Fitting a minibinder to a YbaB/EbfC family protein

An exposed strand edge poses a double chemical problem: its backbone needs hydrogen-bond partners in the correct register, while the nonpolar side chains beside it need cover from water. The site studied here, on a YbaB/EbfC DNA-binding family protein from Nocardia, combined such an edge with a surface rich in leucine and valine, flanked by acidic residues. Nothing was measured in a laboratory; all structures and binding outcomes were computed.

Target sequence: MSAEMDALVANATQKLEALEAALYGLKQVRGRHTTDDGSVTVEVDSDGALVALSLAETVTSLPPAEVGQLIVWACRQAAEDAGNQRSKVVATLNESFVPPANPAGGTIGGGPDSA

Starting minibinder, 94 residues: DSKKIKTVKITIEFKGEKIKFAIKLSASPEFYNAVLIAAAASLFPLYILGKEMGLSPEEFKKQMKEYAKEFKEELKEAFPEAEVIELEFVDEDD

Folding the sequences together gives this model.
């Protein structure tokens, strides 16, 4: 409970602060996508749920069915962006928590990149 | 079913001006975006009509406010998965 306990408390405090920041960051994650022609901008939360939709006036020159498809596609792109942002938050937590253990991440081949 | 009331902000650019409103709804995650996309698509006839009628941005916003009551009821009828729908106009941000 001497020096070992002090180190445990300091380490735990750091990890709790990192966890709190990561949890806050995860709640603040937003994905965003603006279509190539600028007609539709979508923002989604960390669950992929729409939080903002902006329609530029150029959208009125498209058929309504195409606008619907464009919004759906934009939502998918925004959800992908949110996933990227979430991955950055998780990476920050891992840096504060534990050194990387698996360089190949998604594939356990015993070396850098399974290739 | 762990539905929560969530708010989506919709901005429509009309004659160089931004018309902003919010839709509040509660739905399961699978249907949340589908309801909102259908809602946005259902507003398109009003958008086109407002342009064809030559409405000012203020007149268009007023027209949307008048339609909002019927629109809310139509969404509730079409999407029983959405328990609460509210459409409120947001004052200018700046």
């Amino acid at each position: 409970m001497s020096a070992e306990m002090d180190a445990l408390v300091a380490n735990a405090t750091q990890k709790l602060e990192a966890l709190e920041a990561a949890l806050y960051g995860l709640k603040q994650v937003r994905g965003r996508h603006t279509t190539d022609d600028g007609s539709v901008t979508v923002e989604v939360d960390s669950d992929g749920a729409l939080v903002a939709l902006s329609l530029a006036e150029t959208v009125t020159s498209l058929p309504p069915a195409e606008v619907g498809q464009l919004i759906v596609w934009a939502c998918r792109q925004a959800a992908e962006d949110a996933g990227n942002q979430r991955s950055k938050v998780v990476a920050t937590l891992n840096e504060s928590f534990v050194p990387p253990a698996n360089p190949a991440g998604g594939t356990i081949g015993g070396g850098p990149d399974s290739a | 079913d762990s539905k929560k009331i969530k708010t989506v902000k919709i901005t429509i650019e009309f004659k160089g001006e931004k018309i902003k409103f919010a839709i509040k709804l509660s739905a399961s995650p699978e249907f949340y975006n589908a309801v909102l996309i259908a809602a946005a698509a259902s507003l398109f006839p009003l958008y086109i009509l407002g342009k064809e009628m030559g409405l000012s941005p203020e007149e268009f916003k007023k027209q949307m406010k008048e339609y909002a009551k019927e629109f809310k009821e139509e969404l509730k009828e079409a999407f029983p998965e959405a328990e609460v729908i509210e459409l409120e106009f947001v004052d200018e941000d700046d």

At the start, the binder's first strand paired with target Val51, Leu53 and Leu55, and its first helix lay across the neighbouring nonpolar surface. Each mutant was built from the best binder so far, called the reference, and compared with it. Residues below belong to the binder unless assigned to the target.

1. The predicted consequence of p.Lys9Glu with p.Ile48Leu was strengthened binding. Glu9 kept the backbone hydrogen bonds that lysine had made to target Val51 and Leu53, and Leu48 rested against target Thr60 as isoleucine had. These unchanged contacts did not explain the gain. Both substitutions were carried forward into the new reference.

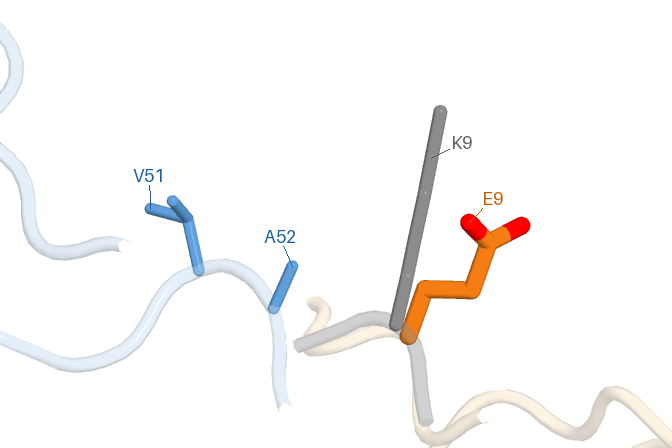
Close-up of p.Lys9Glu near target Val51 and Ala52, with the old side chain gray, the new one orange and target residues blue. Each close-up shows one of several predicted models, with close polar atoms joined by dashes; the description keeps to bonds found in a majority of the models.

2. The predicted effect of p.Thr7Trp with p.Phe44Trp was weaker binding. Position 7 only grazed target Val51 with either side chain. Trp44 retained phenylalanine's contacts with target Val59, Thr60, Pro64 and Val67, reached target Pro63, and hydrogen-bonded to the backbone of target Val59 and Leu62. A richer set of contacts thus failed to give a better design, and the reference stayed.

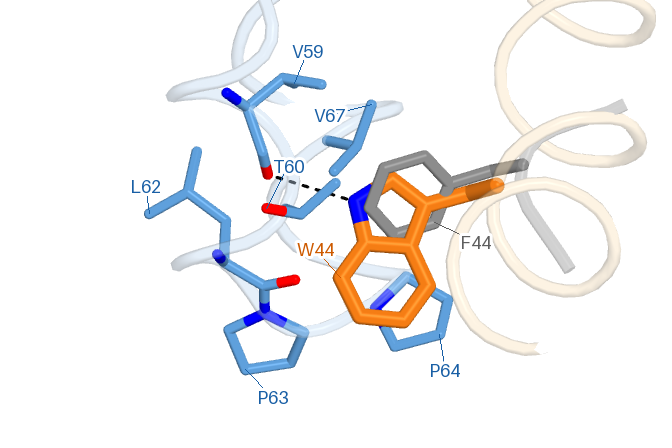
The p.Phe44Trp substitution among target Val59, Thr60, Leu62, Pro63, Pro64 and Val67.

3. The computed outcome of p.Val8Gln with p.Lys51Arg for target engagement was a large loss. In the reference, Val8 lay against target Leu50 and Val51, and Lys51 formed a salt bridge with target Glu57. The mutant could not be placed reliably and was dropped. Since arginine preserves the charge, a polar amide at a nonpolar contact was a plausible cause, though unproven.

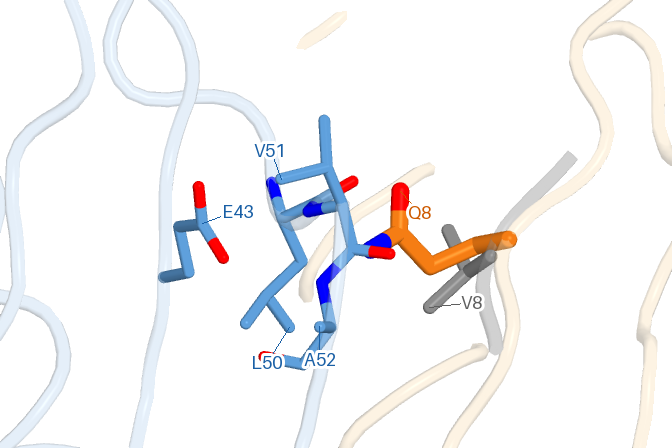
The p.Val8Gln substitution, overlaid on the earlier design's pose, near target Glu43, Leu50, Val51 and Ala52.

4. The mutant carrying p.Asn33Ala and p.Phe44Val looked, in the model, like a far worse binder than the reference, and was discarded. Asn33 had hydrogen-bonded to the backbone of target Gly48 and Leu50, while Phe44 had covered the patch around target Val59 and Val67. No dependable complex emerged. Alanine cannot make side-chain hydrogen bonds, which may have mattered, but the two effects were not separated.

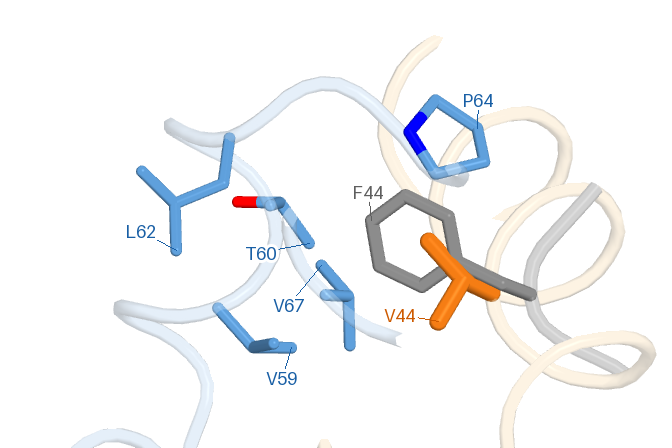
The p.Phe44Val substitution beside target Val59, Thr60, Pro64 and Val67.

5. Binding after p.Phe14Lys and p.Lys51Asn was predicted to be much weaker. Phe14 had only brushed target Glu57, the salt-bridge partner of Lys51, and the mutant's position on the target was uncertain. Losing that charge pair could have contributed, as could disturbing the binder's own fold by replacing an aromatic ring. Neither substitution was kept.

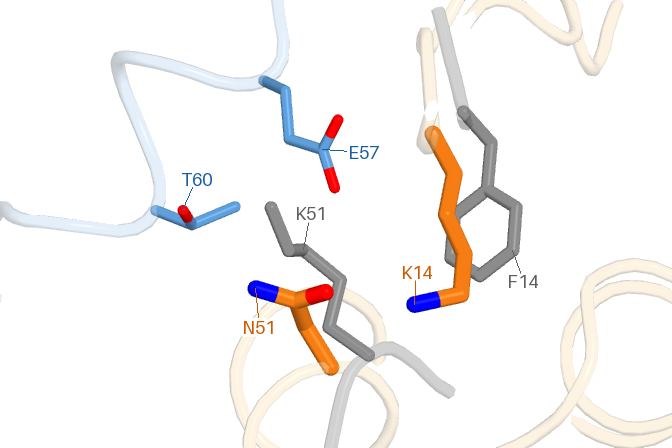
The p.Lys51Asn and p.Phe14Lys substitutions with target Glu57 and Thr60.

6. Against the reference, the modelled binding outcome for p.Ile12Gly with p.Ile37Ala was a loss. Position 12 still skimmed target Leu55, while Ala37 kept target Ile71 but lost target Val72. Elsewhere, Glu13 lost its contacts with target Ala56 and Glu57, although gains included a salt bridge from Lys4 to target Asp47. A more flexible strand or thinner helix packing may have outweighed the gains. The reference stood.

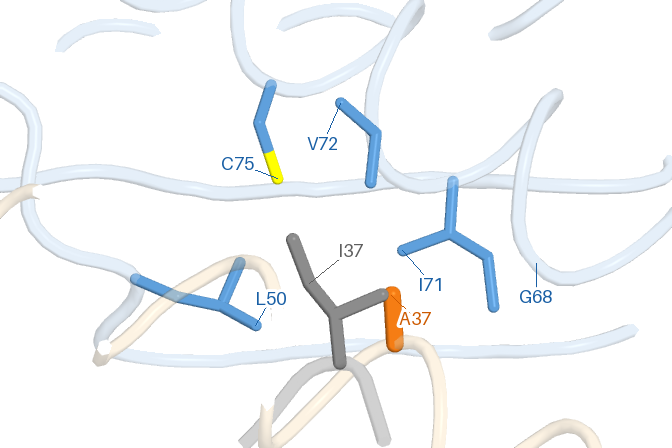
The p.Ile37Ala substitution facing target Ile71, Val72 and Cys75.

7. The expected consequence of p.Lys6Arg with p.Thr11Trp was greatly weakened binding. Lys6 had paired with target Asp45. Thr11, midway along the paired strand, had made backbone hydrogen bonds to target Leu53 and Leu55 and touched target Ser54. The mutant had no trustworthy bound arrangement, perhaps because a bulky indole crowded the pairing, and it was set aside.

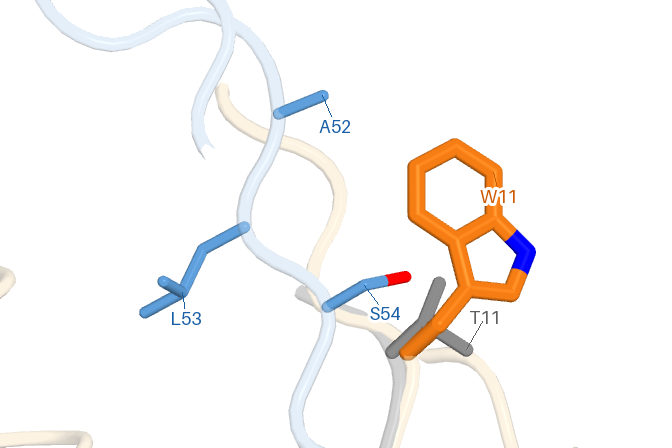
The p.Thr11Trp substitution alongside target Ala52, Leu53 and Ser54.

8. The predicted effect of p.Glu9Val with p.Glu13Tyr was that binding became weaker. Both positions kept their strand pairing, and Ile10 gained contact with target Leu53. Tyr13 still touched target Ala56 but lacked glutamate's hydrogen bond to the backbone of target Glu57. These small differences did not reveal which substitution was responsible, and neither was retained.

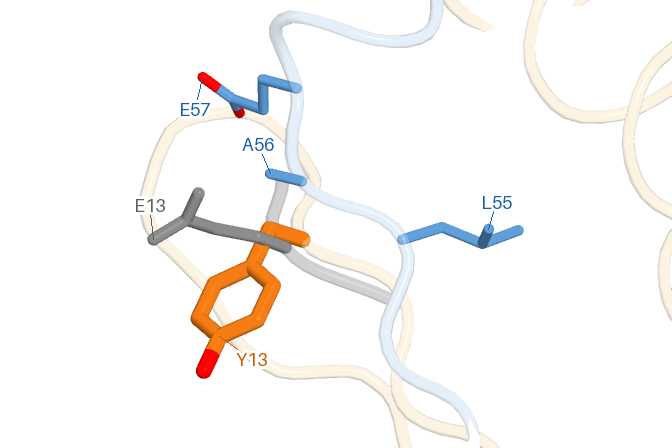
The p.Glu13Tyr substitution near target Leu55, Ala56 and Glu57.

9. For engagement of the target, p.Glu13Arg with p.Ile37Val brought a large predicted loss. Glu13 had run along target Leu55, Ala56 and Glu57, and Ile37 had leaned on target Ile71 and Val72. Arginine near an acidic residue might have seemed attractive, and valine conservative, yet the mutant could not be positioned with confidence. The cause remained unclear, and the reference was unchanged.

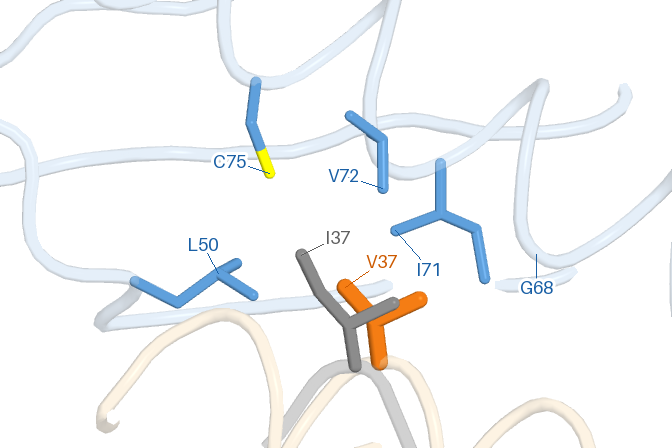
The p.Ile37Val substitution facing target Ile71, Val72 and Cys75.

10. The mutant with p.Ser42Lys and p.Tyr47Met looked like a better binder than the reference in the prediction. Position 42 made no lasting target contact before or after. Met47 kept tyrosine's contacts with target Val59 and Thr60 and also reached target Leu55, while Ile10 and Ile12 settled against target Leu53 and Leu55, respectively. A flexible nonpolar chain plausibly let helix and strand fit the target more closely. Both substitutions entered the reference.

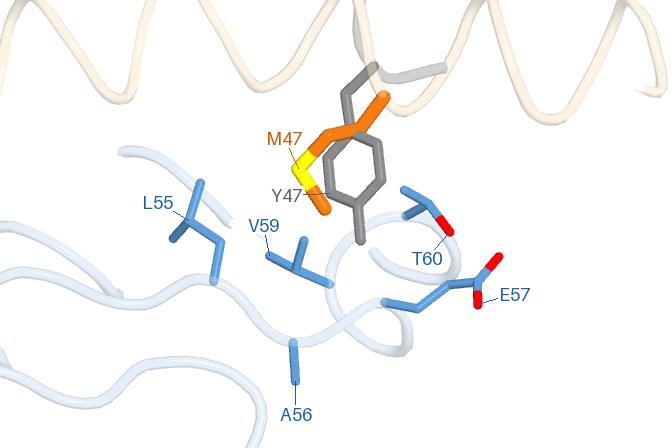
The p.Tyr47Met substitution beside target Leu55, Val59 and Thr60.

11. Binding after p.Thr11Pro and p.Leu36Ala was computed to be far weaker. Thr11 had paired with target Leu53 and Leu55, and Leu36 had covered target Leu50. Proline lacks the backbone amide hydrogen used in such pairing, and alanine offers little nonpolar surface, so either could explain why no reliable complex formed in the model. The mutant was rejected.

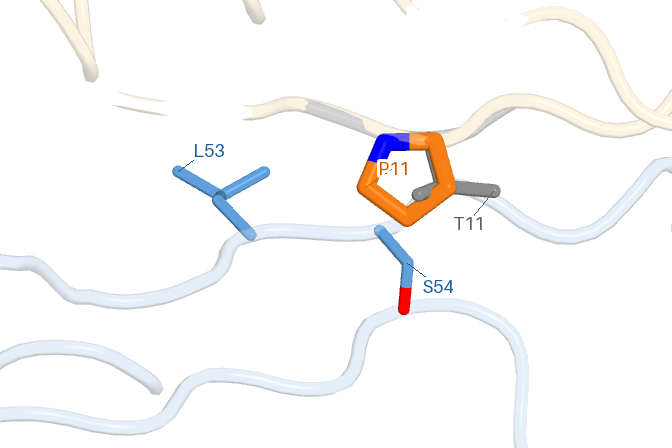
The p.Thr11Pro substitution opposite target Leu53 and Ser54.

12. Relative to the reference, the predicted binding outcome for p.Ala41Met with p.Leu48Lys was a gain. Ala41 had made no consistent contact, whereas Met41 reached target Pro64 and Val67. Lys48 touched target Thr60 as leucine had. Nearby, Ala40 met target Leu53, while Tyr32 eased away from target Ala49. Covering more nonpolar surface with methionine was a reasonable explanation, although it was not tested alone. This mutant became the reference.

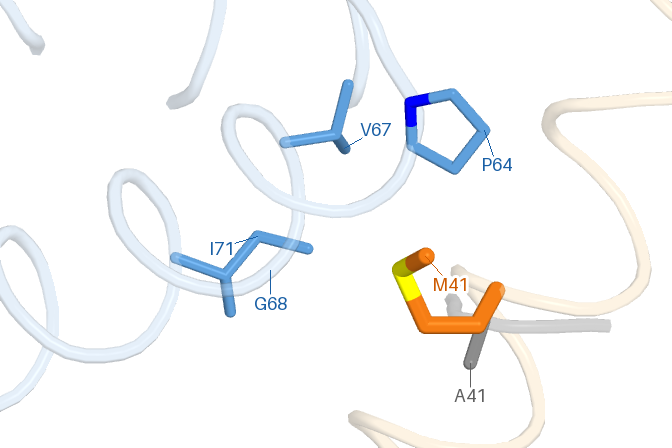
The p.Ala41Met substitution with target Pro64, Val67, Gly68 and Ile71.

13. The modelled consequence of p.Glu9Val with p.Asn33Trp was weakened binding. Val9 preserved the strand pairing. Trp33 exchanged asparagine's hydrogen bond to the backbone of target Leu50 for one to target Gly48, and spread over target Ala49, Leu50, Cys75 and Ala79. Lys6 also gained a salt bridge with target Asp47. The added contacts did not account for the decline, and Val9, shared with mutant 8, remained a suspect. The reference held.

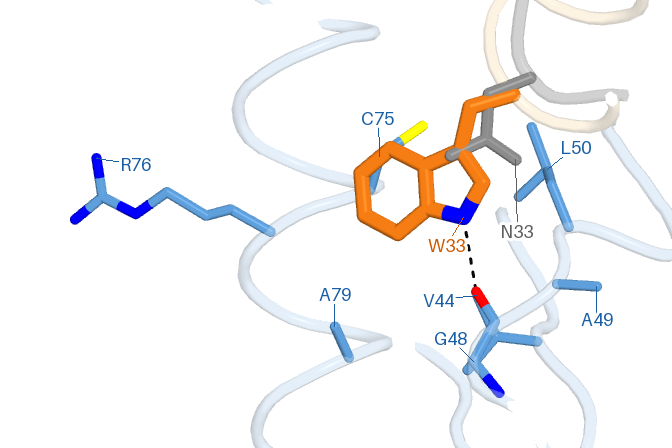
The p.Asn33Trp substitution among target Gly48, Ala49, Leu50, Cys75 and Ala79.

14. The expected effect of p.Ile12Gln with p.Asn33Tyr was a decline in binding. Gln12 only grazed target Leu55, where isoleucine had packed. Tyr33 kept the hydrogen bond to target Leu50, added one to target Gly48 and reached target Ala49 and Cys75, while Leu36 lost target Ala52. Poorer nonpolar cover at position 12 or excess bulk at 33 could have been the cost. Neither substitution went forward.

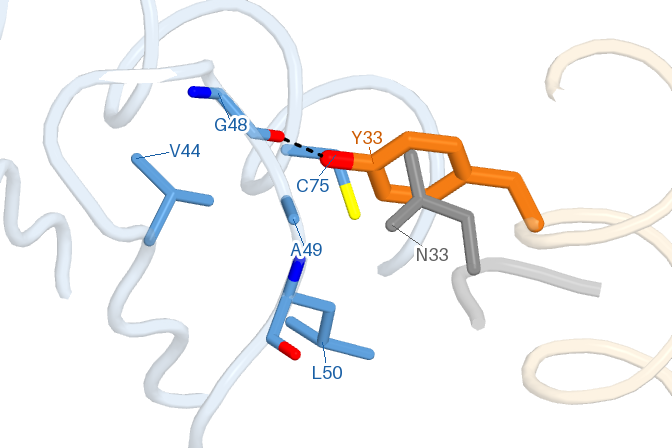
The p.Asn33Tyr substitution among target Gly48, Ala49, Leu50 and Cys75.

15. The computed outcome of p.Phe44Gly with p.Asp94Asn for target engagement was essentially no change. Phe44 had covered target Val59, Pro64 and Val67, whereas glycine scarcely reached target Val59 and Thr60. Position 94 had no stable contact in either form. Packing increased around target Ala49 and Leu50 and decreased around target Ala52 and Leu53. The ring therefore appeared dispensable in this background, possibly because Met41 served the same patch. The reference was retained.

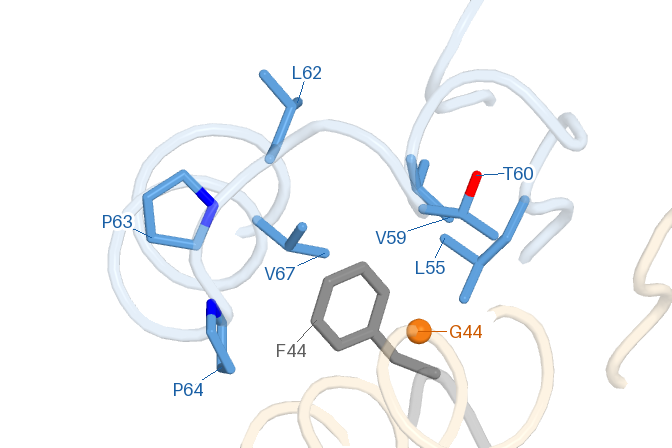
The p.Phe44Gly substitution beside target Val59, Thr60, Pro64 and Val67.

16. The mutant with p.Asn33Val and p.Met47His looked, by prediction, like a far worse binder than the reference. Valine could not reproduce the side-chain hydrogen bond from Asn33 to target Leu50, and histidine put a polar ring where methionine had met target Leu55, Val59 and Thr60. Either might have been responsible, but there was no credible bound structure to inspect. The mutant was dropped.

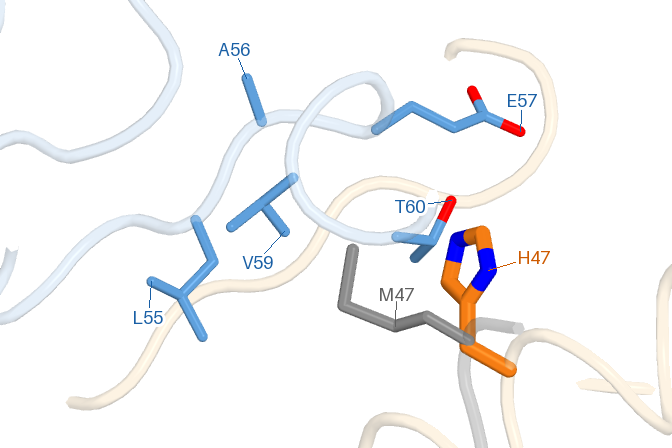
The p.Met47His substitution beside target Leu55, Val59 and Thr60.

17. Binding after p.Glu13Asn and p.Tyr32Ala was expected to be about the same. Asn13 kept the backbone hydrogen bond to target Leu55 but lost contact with target Ala56, and Ala32 gave up tyrosine's faint touch on target Ala49 and Leu50. Lys6 and Ile37 picked up contacts with target Leu50. Neither original side chain seemed essential, and the reference stayed in place.

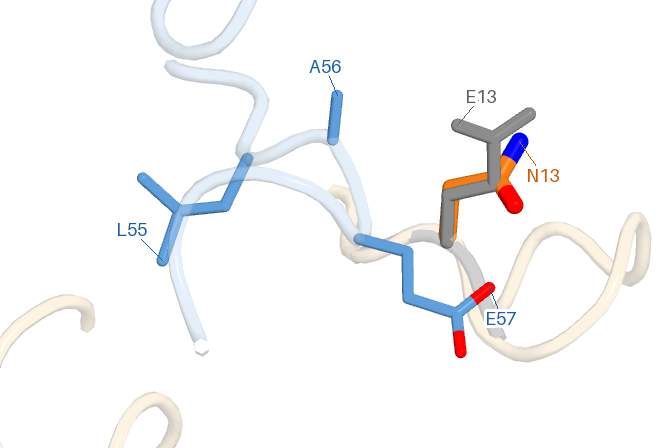
The p.Glu13Asn substitution near target Leu55, Ala56 and Glu57.

The best design overall was mutant 12, which carried p.Lys9Glu, p.Ala41Met, p.Ser42Lys, p.Tyr47Met and p.Ile48Lys, the last by way of leucine. It was predicted to bind far better than the starting design, and its interface was modelled with confidence.

Final sequence: DSKKIKTVEITIEFKGEKIKFAIKLSASPEFYNAVLIAAAMKLFPLMKLGKEMGLSPEEFKKQMKEYAKEFKEELKEAFPEAEVIELEFVDEDD

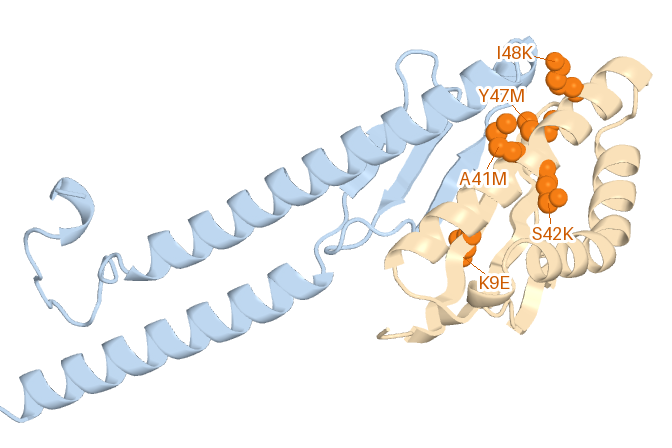
The whole final complex, with the target pale blue, the binder pale orange and side chains that differ from the start as orange spheres.

The predictions favored a binder with an intact strand whose backbone at positions 9, 11 and 13 paired with target Val51, Leu53 and Leu55. Compact Thr11 sat at its centre, nonpolar Val8, Ile10 and Ile12 covered the same target residues, and Lys6 paired with target Asp45. On the helix, they favored a small hydrogen-bonding residue, Asn33, at the backbone of target Leu50, and nonpolar Leu36 and Ala40 over target Leu53. Flexible methionines extended the cover, from position 41 to target Pro64 and Val67 and from 47 to target Leu55, Val59 and Thr60. Positions 32 and 44 tolerated much smaller residues in the final background, and 13 accepted asparagine.

Because substitutions came in pairs, what to avoid remained an inference. The predictions disfavored mutants with proline or tryptophan at 11, glycine at 12, polar residues at 8, 12 or 47, smaller side chains at 36 or 37, valine at 9, tyrosine or arginine at 13, or any tested replacement of Asn33 or Lys51. Larger aromatic rings at 33 and 44 added contacts in mutants that nevertheless fared worse, so the predicted preference was for undisturbed backbone pairing beside flexible nonpolar packing.